Biochemist: The target is an Asp23/Gls24 family envelope stress response protein, or possibly one domain of it: MRAVPAEGLAPAAHRGVLQIGGRVVEKIAARAAREATTEVAPDTVLRAPKAGATMHHDHATVNLDVDVPYPGPVVEIARTIRQRVRADVEYLTGMPVVRVDVTVARLTRGGHGKRRVQ

The starting design is a 92-residue minibinder: NSEENAEFLVQLIEIYMKKMGGEGFEELLEAIAEMEEIEDDQEDELTELLLDGFKEAEKIKSKEERKEFNKNLAKQLIKLLEKFKKENEKKQ

Structure prediction before any mutation:
Amino acid sequence: MRAVPAEGLAPAAHRGVLQIGGRVVEKIAARAAREATTEVAPDTVLRAPKAGATMHHDHATVNLDVDVPYPGPVVEIARTIRQRVRADVEYLTGMPVVRVDVTVARLTRGGHGKRRVQ
Amino acid sequence: NSEENAEFLVQLIEIYMKKMGGEGFEELLEAIAEMEEIEDDQEDELTELLLDGFKEAEKIKSKEERKEFNKNLAKQLIKLLEKFKKENEKKQ
């Protein structure tokens, strides 16, 4: 029987191999999502996105809860967020991201705070 | 918890050193190792400063300018750690 667990290939930790924790992925993803939403909706105050990560042997998946401006280009925003998050996490950590799930936690009306008149 | 916060910061710092250079960052790692406590909001503030530094360092093409930027970033992070150390001691 030759069952080789994914993490049992070789003890490479002594070679300076960086072990990437899920919290690193989460923080990078949340920031990337914030930057993406700011670019597409600069006039709307949104709460910071929340990110979770599931770490596997050789890849990660990311889930995001974001607020999205309303009315607005929800589909474009979601696509931009996925692209930015995947790109930033992979660039900084070298960990492949095979999936980014975006959940719209809240629709934030851009005009509900109304124009300030003073 | 505090130990997990310190481990996270070390991981992120090592990523920076690998990608951008580590000038001044050995002192930063020593400062983190000397912290008795790093609270979640303190970790968040350090993380944002370091990630801001990542974005700025990417723009620097000169090796000499990058080295100076790295040294200054490390000093900023150490100064923030010293601020947090004082804040944590007042809670004791």

How does it sit?

Structural biologist: Every structure and binding outcome here is computed rather than measured. The binder uses helices 1 and 3. On helix 1, F8, Q11 and I15 lie against the target's stretch from L18 to K27, while K19 hydrogen-bonds to the backbone of target Y91. On helix 3, E43, D44, E48 and D52 form salt bridges along the target's basic row of R23, K27, R31 and R34. Binder F54 and E58 meet target L92 and Y91.

Biochemist: Take L12F with L51F. Binder L12 only grazes target V24, and L51 rests on target R31. True or false: this pair strengthens predicted binding.

Structural biologist: True, predicted binding improves, and this becomes the working design. F12 reaches target I28, and F51 covers target K27, I28 and R31, although binder E48 loses a backbone hydrogen bond to R31. The rings probably bury more nonpolar surface, but this mutant cannot separate their contributions.

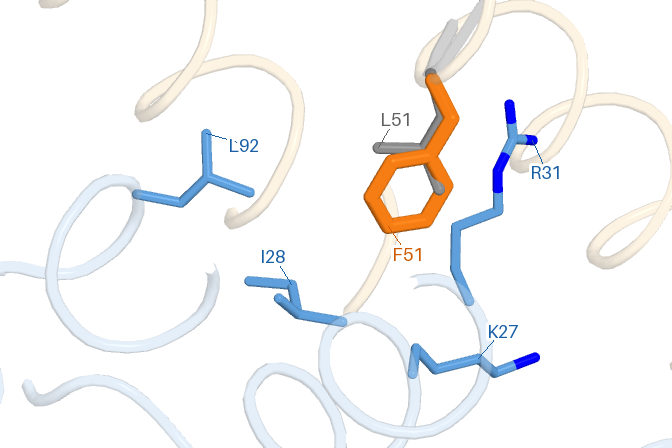
L51F near target K27, I28, R31 and L92, with the old binder laid onto the new pose, the old side chain gray, the new one orange and target residues blue. Here and below, any dashes link polar atoms that lie close in one sampled model; the text counts only contacts that most of the models share.

Biochemist: E36M changes a binder loop residue with no steady target contact. Is modelled binding stronger or weaker?

Structural biologist: Much weaker, so we keep E36. The mutant cannot be placed reliably on the target, and the contacts don't explain why.

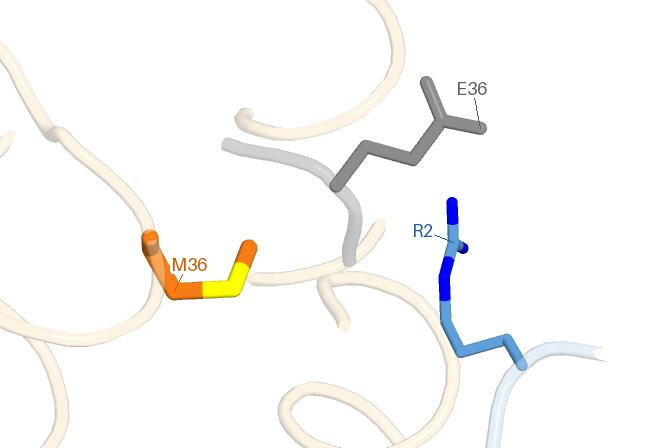
E36M near target R2, with the mutant laid onto the earlier design's pose.

Biochemist: F51L restores leucine where the ring covers target K27, I28 and R31. Is that expected to improve binding, or is it a liability?

Structural biologist: It's a predicted liability, so F51 stays. Leucine retains only R31, and binder F54 loses target Y91, though F12 picks up V24 and K27. This isolates position 51 and suggests that the ring spans a patch too broad for leucine.

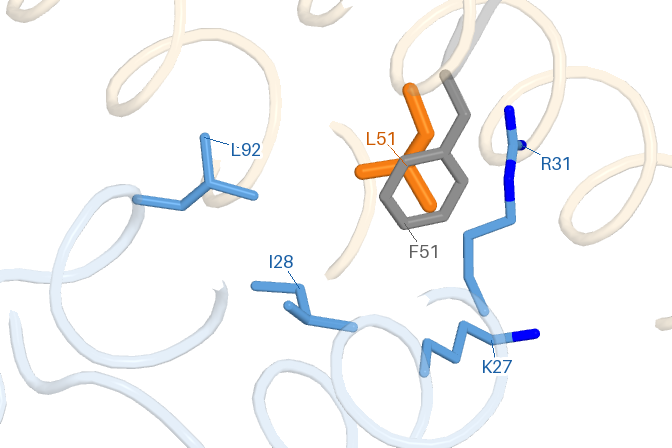
F51L beside target K27, I28, R31 and L92.

Biochemist: Now combine F51L with E48H, replacing both that ring and a glutamate that pairs with target R31 and R34. True or false: computed binding strengthens.

Structural biologist: False; it is predicted to be far weaker, with no dependable bound arrangement, and we keep neither. The drop exceeds that of F51L alone, so removing the negative charge beside those arginines probably adds to the damage.

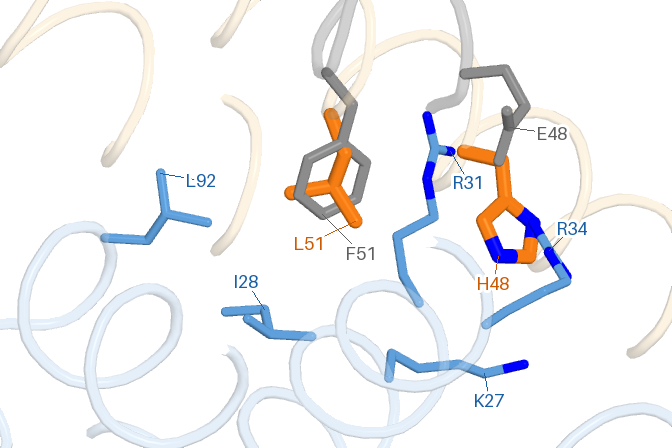
F51L and E48H with target K27, I28, R31, R34 and L92.

Biochemist: Consider Q11F with E48D. Binder Q11 lies against target V24, and E48 has those arginine partners. Stronger or weaker in the prediction?

Structural biologist: Far weaker, so both are dropped. F11 still meets V24 and D48 keeps the salt bridges, but the pose shifts. Binder E4 and E58 gain contact with target R23 and Y91, while F51 loses K27. A bulky ring or a shorter acid might force that shift; we can't tell which.

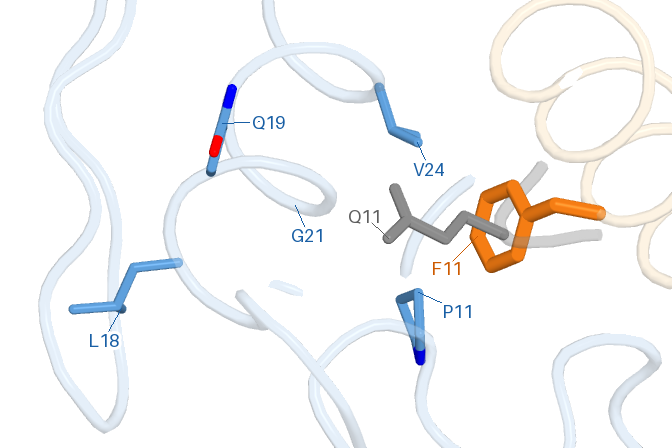
Q11F among target L18, Q19, G21 and V24.

Biochemist: Binder F8 leans on target R23, V24 and K27. Does F8E help predicted binding, or hurt it?

Structural biologist: It helps, giving a new working design. E8 still touches R23 and V24 and adds a salt bridge to R23. Binder F12 gains target V24 and K27, while N5 loses its hydrogen bond to R23 and F51 loses K27. An acid seems to suit this basic edge better than a ring.

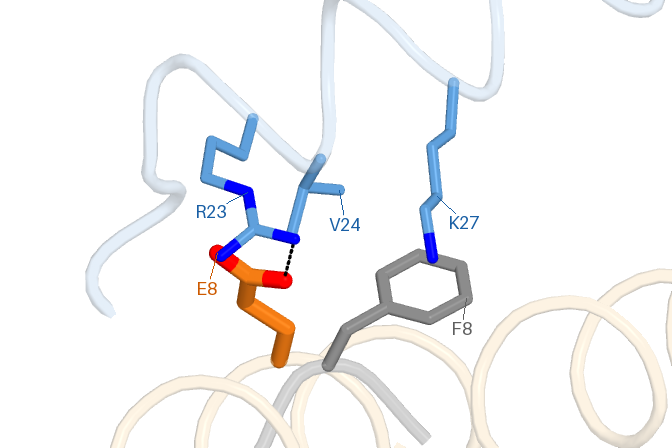
F8E beside target R23, V24 and K27.

Biochemist: Binder D44 forms a salt bridge with target K27. True or false: D44Y strengthens modelled binding.

Structural biologist: False; predicted binding is essentially unchanged, and we retain D44. The pose shifts, Y44 hydrogen-bonds to target R34, and binder E8 takes up a salt bridge with K27. Those new contacts plausibly offset the loss.

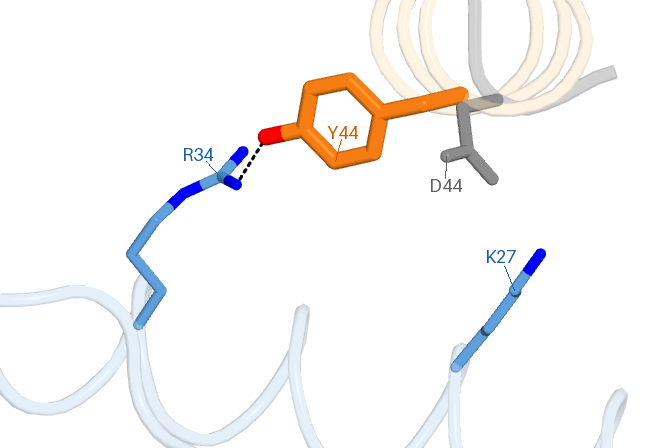
D44Y with target K27 and R34.

Biochemist: Take E7D with K55I. Binder E7 has no steady partner, while K55 pairs with target E35 but sits near the like charge of target R84. Is expected binding stronger or weaker?

Structural biologist: Weaker, so neither carries forward. D7 also finds no partner, and I55 only brushes target R31 and E35. Losing the salt bridge may cost more than relieving the repulsion gains, though E7D could contribute.

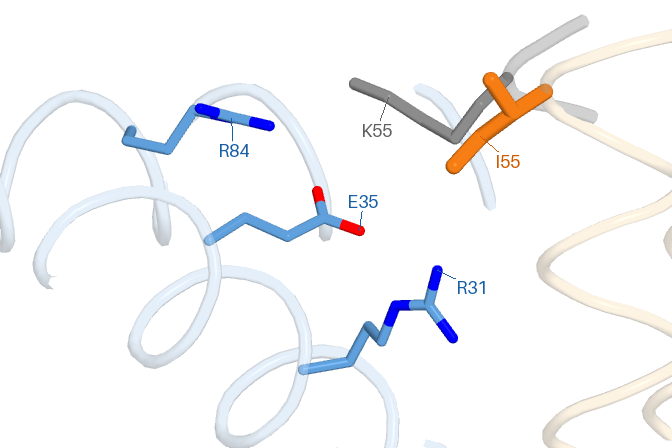
K55I near target R31, E35 and R84.

Biochemist: E30D shortens an acid on binder helix 2 that has no lasting target contact. A predicted improvement or a liability?

Structural biologist: Neither; it's about neutral, and E30 stays. D30 makes no steady contact either and keeps the charge, so the interface probably notices little.

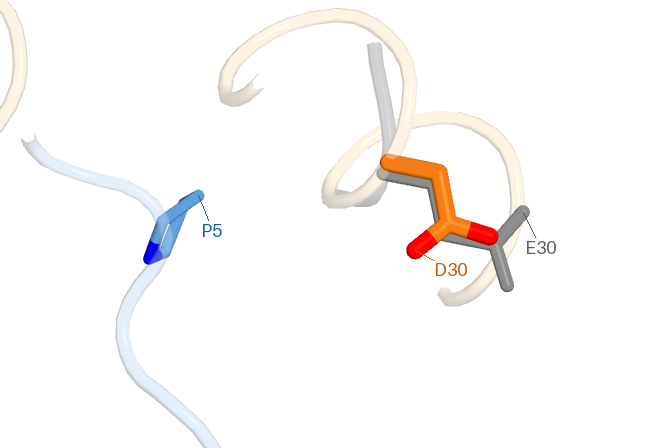
E30D near target P5.

Biochemist: What about F12V with F54I? Binder F12 touches target V24, K27 and I28, and F54 touches target Y91 and L92. True or false: the pair is predicted to bind more tightly.

Structural biologist: True, and both enter the working design. V12 retains only V24, and I54 only L92. However, binder F51 now reaches L92, and E58 lies against Y91 and hydrogen-bonds to it. Smaller side chains may let their neighbors settle closer, but neither substitution can be credited alone.

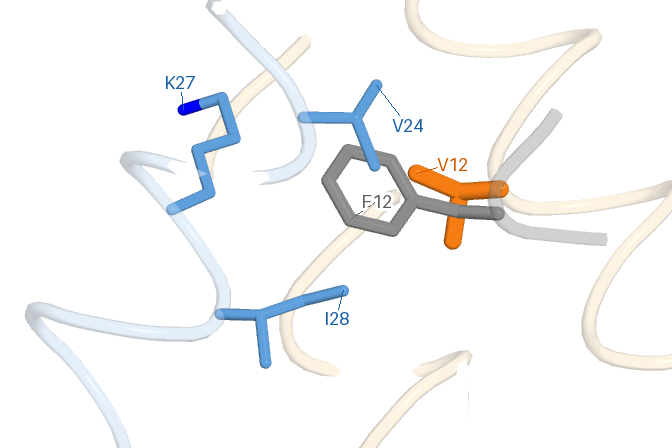
F12V beside target V24, K27 and I28.

Biochemist: Binder E4 now has a salt bridge to target R23. With E4P, is computed binding stronger or weaker?

Structural biologist: Weaker, so E4 remains. Proline has no steady target contact, binder E43 loses its salt bridge to target K27, and F51 loses L92. The acid probably helps hold this end of helix 1 in place.

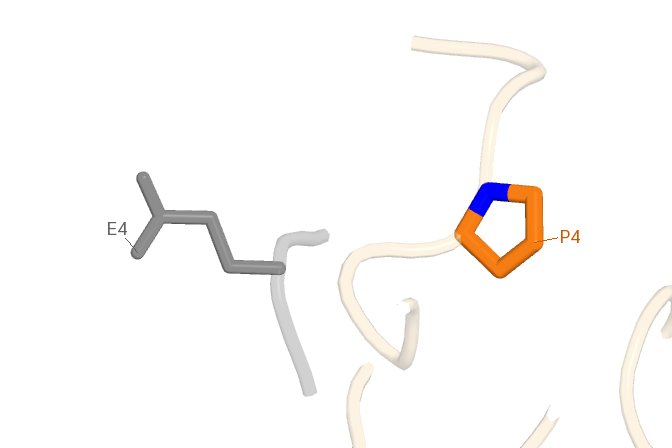
E4P, with the old binder laid onto the new pose and no target residue close enough to be drawn.

Biochemist: Binder I15 nestles against target I20 and L92. Does I15P improve predicted binding, or is it a liability?

Structural biologist: It's a severe liability, and we keep I15. No trustworthy pose emerges. Proline lacks the backbone NH needed within a helix, so it probably distorts helix 1 as well as removing a well-placed hydrophobic side chain.

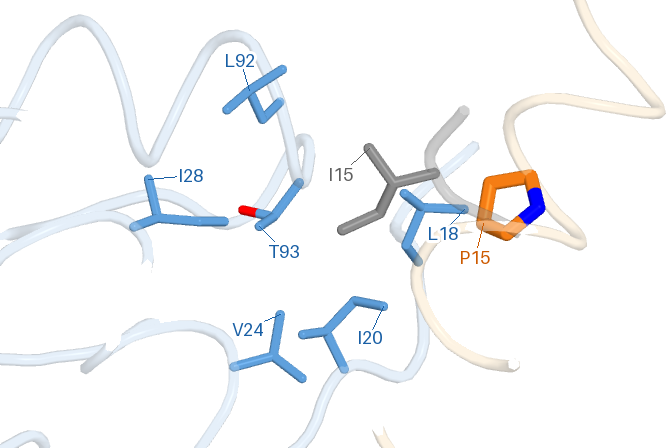
I15P near target I20, V24, I28 and L92, with the mutant laid onto the earlier design's pose.

Biochemist: Binder F51 currently covers target I28, R31 and L92. True or false: F51K strengthens expected binding.

Structural biologist: False; predicted binding gets much weaker, with no clear placement, so F51 stays. Lysine would put a positive charge against nonpolar residues and beside R31. Together with the leucine result, that suggests a need for a large hydrophobic side chain.

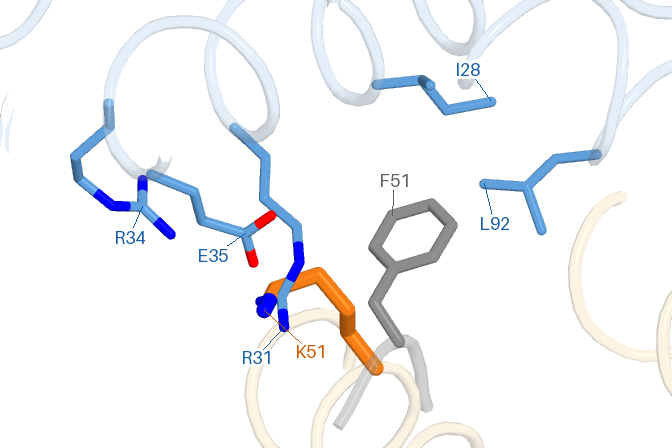
F51K near target I28, R31 and L92, with the mutant laid onto the earlier design's pose.

Biochemist: Binder E8 touches target R23 and V24 and forms a salt bridge with R23. Does E8D make modelled binding stronger or weaker?

Structural biologist: Stronger, and D8 joins the working design. It keeps those contacts, while binder E7 gains a salt bridge to R23 and E4 now lies against it. The shorter acid may leave room for neighboring acids to gather around the arginine.

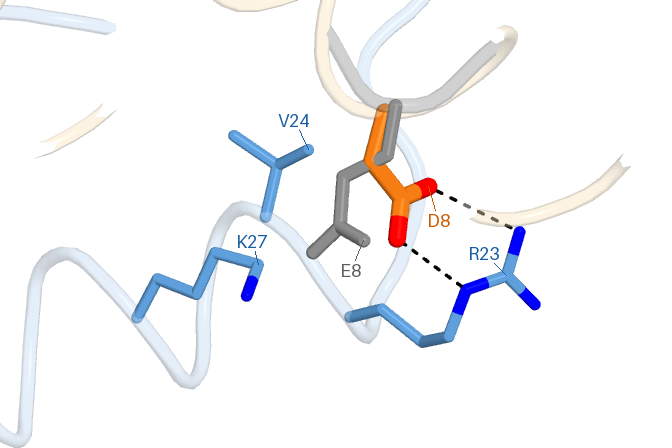
E8D beside target R23, V24 and K27, with the old binder laid onto the new pose.

Biochemist: Take I15Y with E58A. Binder I15 meets target I20 and L92, and E58 touches and hydrogen-bonds to target Y91. Is the pair a predicted gain or a liability?

Structural biologist: A large liability, so we take neither. Y15 leaves I20 and lies across target L92, T93 and G94, while A58 touches Y91 without the hydrogen bond. The pose shifts, helix 1 loses contacts with target R23, and binder D52 approaches the like charge of target E35. Tyrosine may be too bulky here, though the lost hydrogen bond could also matter.

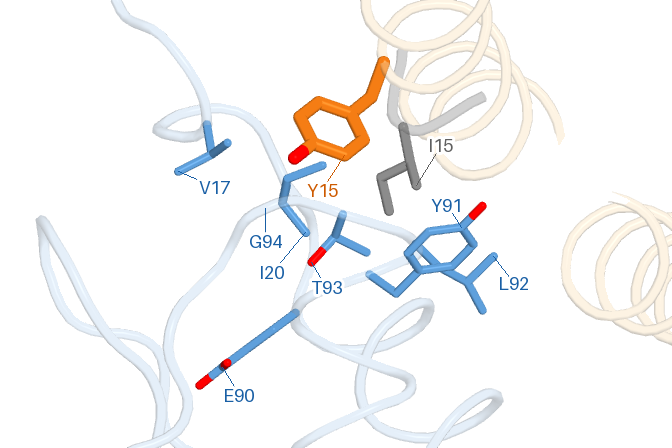
I15Y among target I20, Y91, L92, T93 and G94.

Biochemist: Consider E14M with A33G. Binder E14 skims target A12, A13 and L18, and A33 has no steady contact. True or false: predicted binding strengthens.

Structural biologist: False; it is expected to weaken, and both are dropped. M14 rests on target A13 and L18, and G33 grazes target A3 and V4. These contacts don't explain the decline. Glycine might loosen binder helix 2, but its effect isn't isolated.

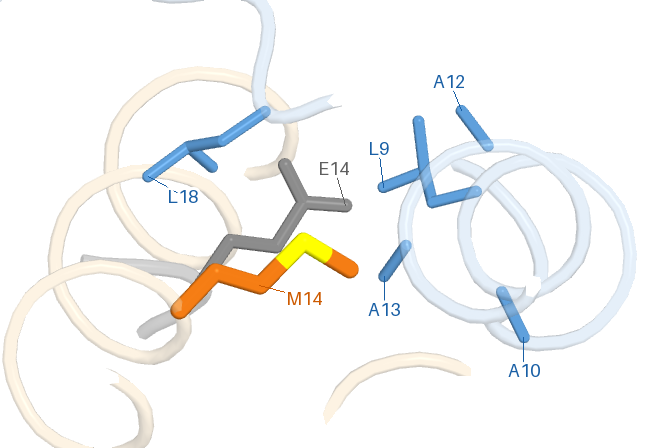
E14M near target A12, A13 and L18.

Biochemist: Which design is best overall?

Structural biologist: The one carrying F8D, L12V, L51F and F54I relative to the start. It is predicted to bind far better, with a confidently modelled interface. Its sequence is: NSEENAEDLVQVIEIYMKKMGGEGFEELLEAIAEMEEIEDDQEDELTELLFDGIKEAEKIKSKEERKEFNKNLAKQLIKLLEKFKKENEKKQ

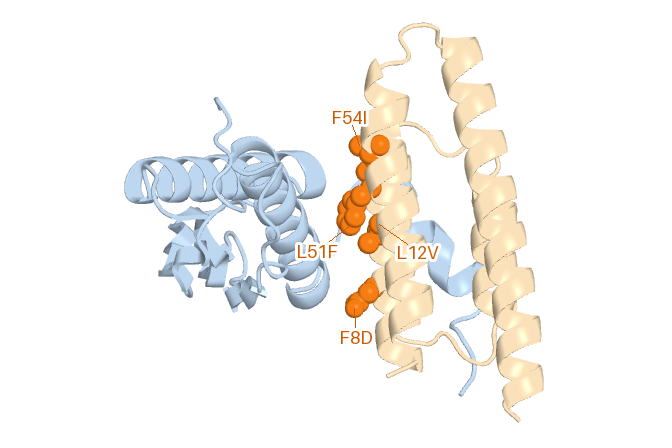
The whole final complex, with the target pale blue, the binder pale orange and side chains that differ from the start as orange spheres.

Biochemist: So what does this target want from a binder?

Structural biologist: The predictions favor a hydrophobic center bordered by acids. At the center, binder position 51 does best with phenylalanine, spanning target I28, R31 and L92. Binder I15 fits against target I20 and L92, and the smaller V12 and I54, favored as a pair, meet V24 and L92.

Along the basic row, binder E4, E7 and D8 surround target R23, with aspartate the best residue tried at position 8. Binder E43 and D44 pair with K27, though tyrosine is tolerated at 44. Binder E48 pairs with R31 and R34, and D52 with R31. At the margins, binder K55 pairs with target E35, K19 and E58 hydrogen-bond to target Y91, and Q11 and K18 bond to the backbone of the target loop from G16 to G21.

The predictions argue against proline at binder positions 4 and 15, leucine or lysine at 51, and methionine at 36. Rings at 11 or 15, and giving up the charges at 48, 55 or 58, also look risky, although those changes appear only alongside other substitutions.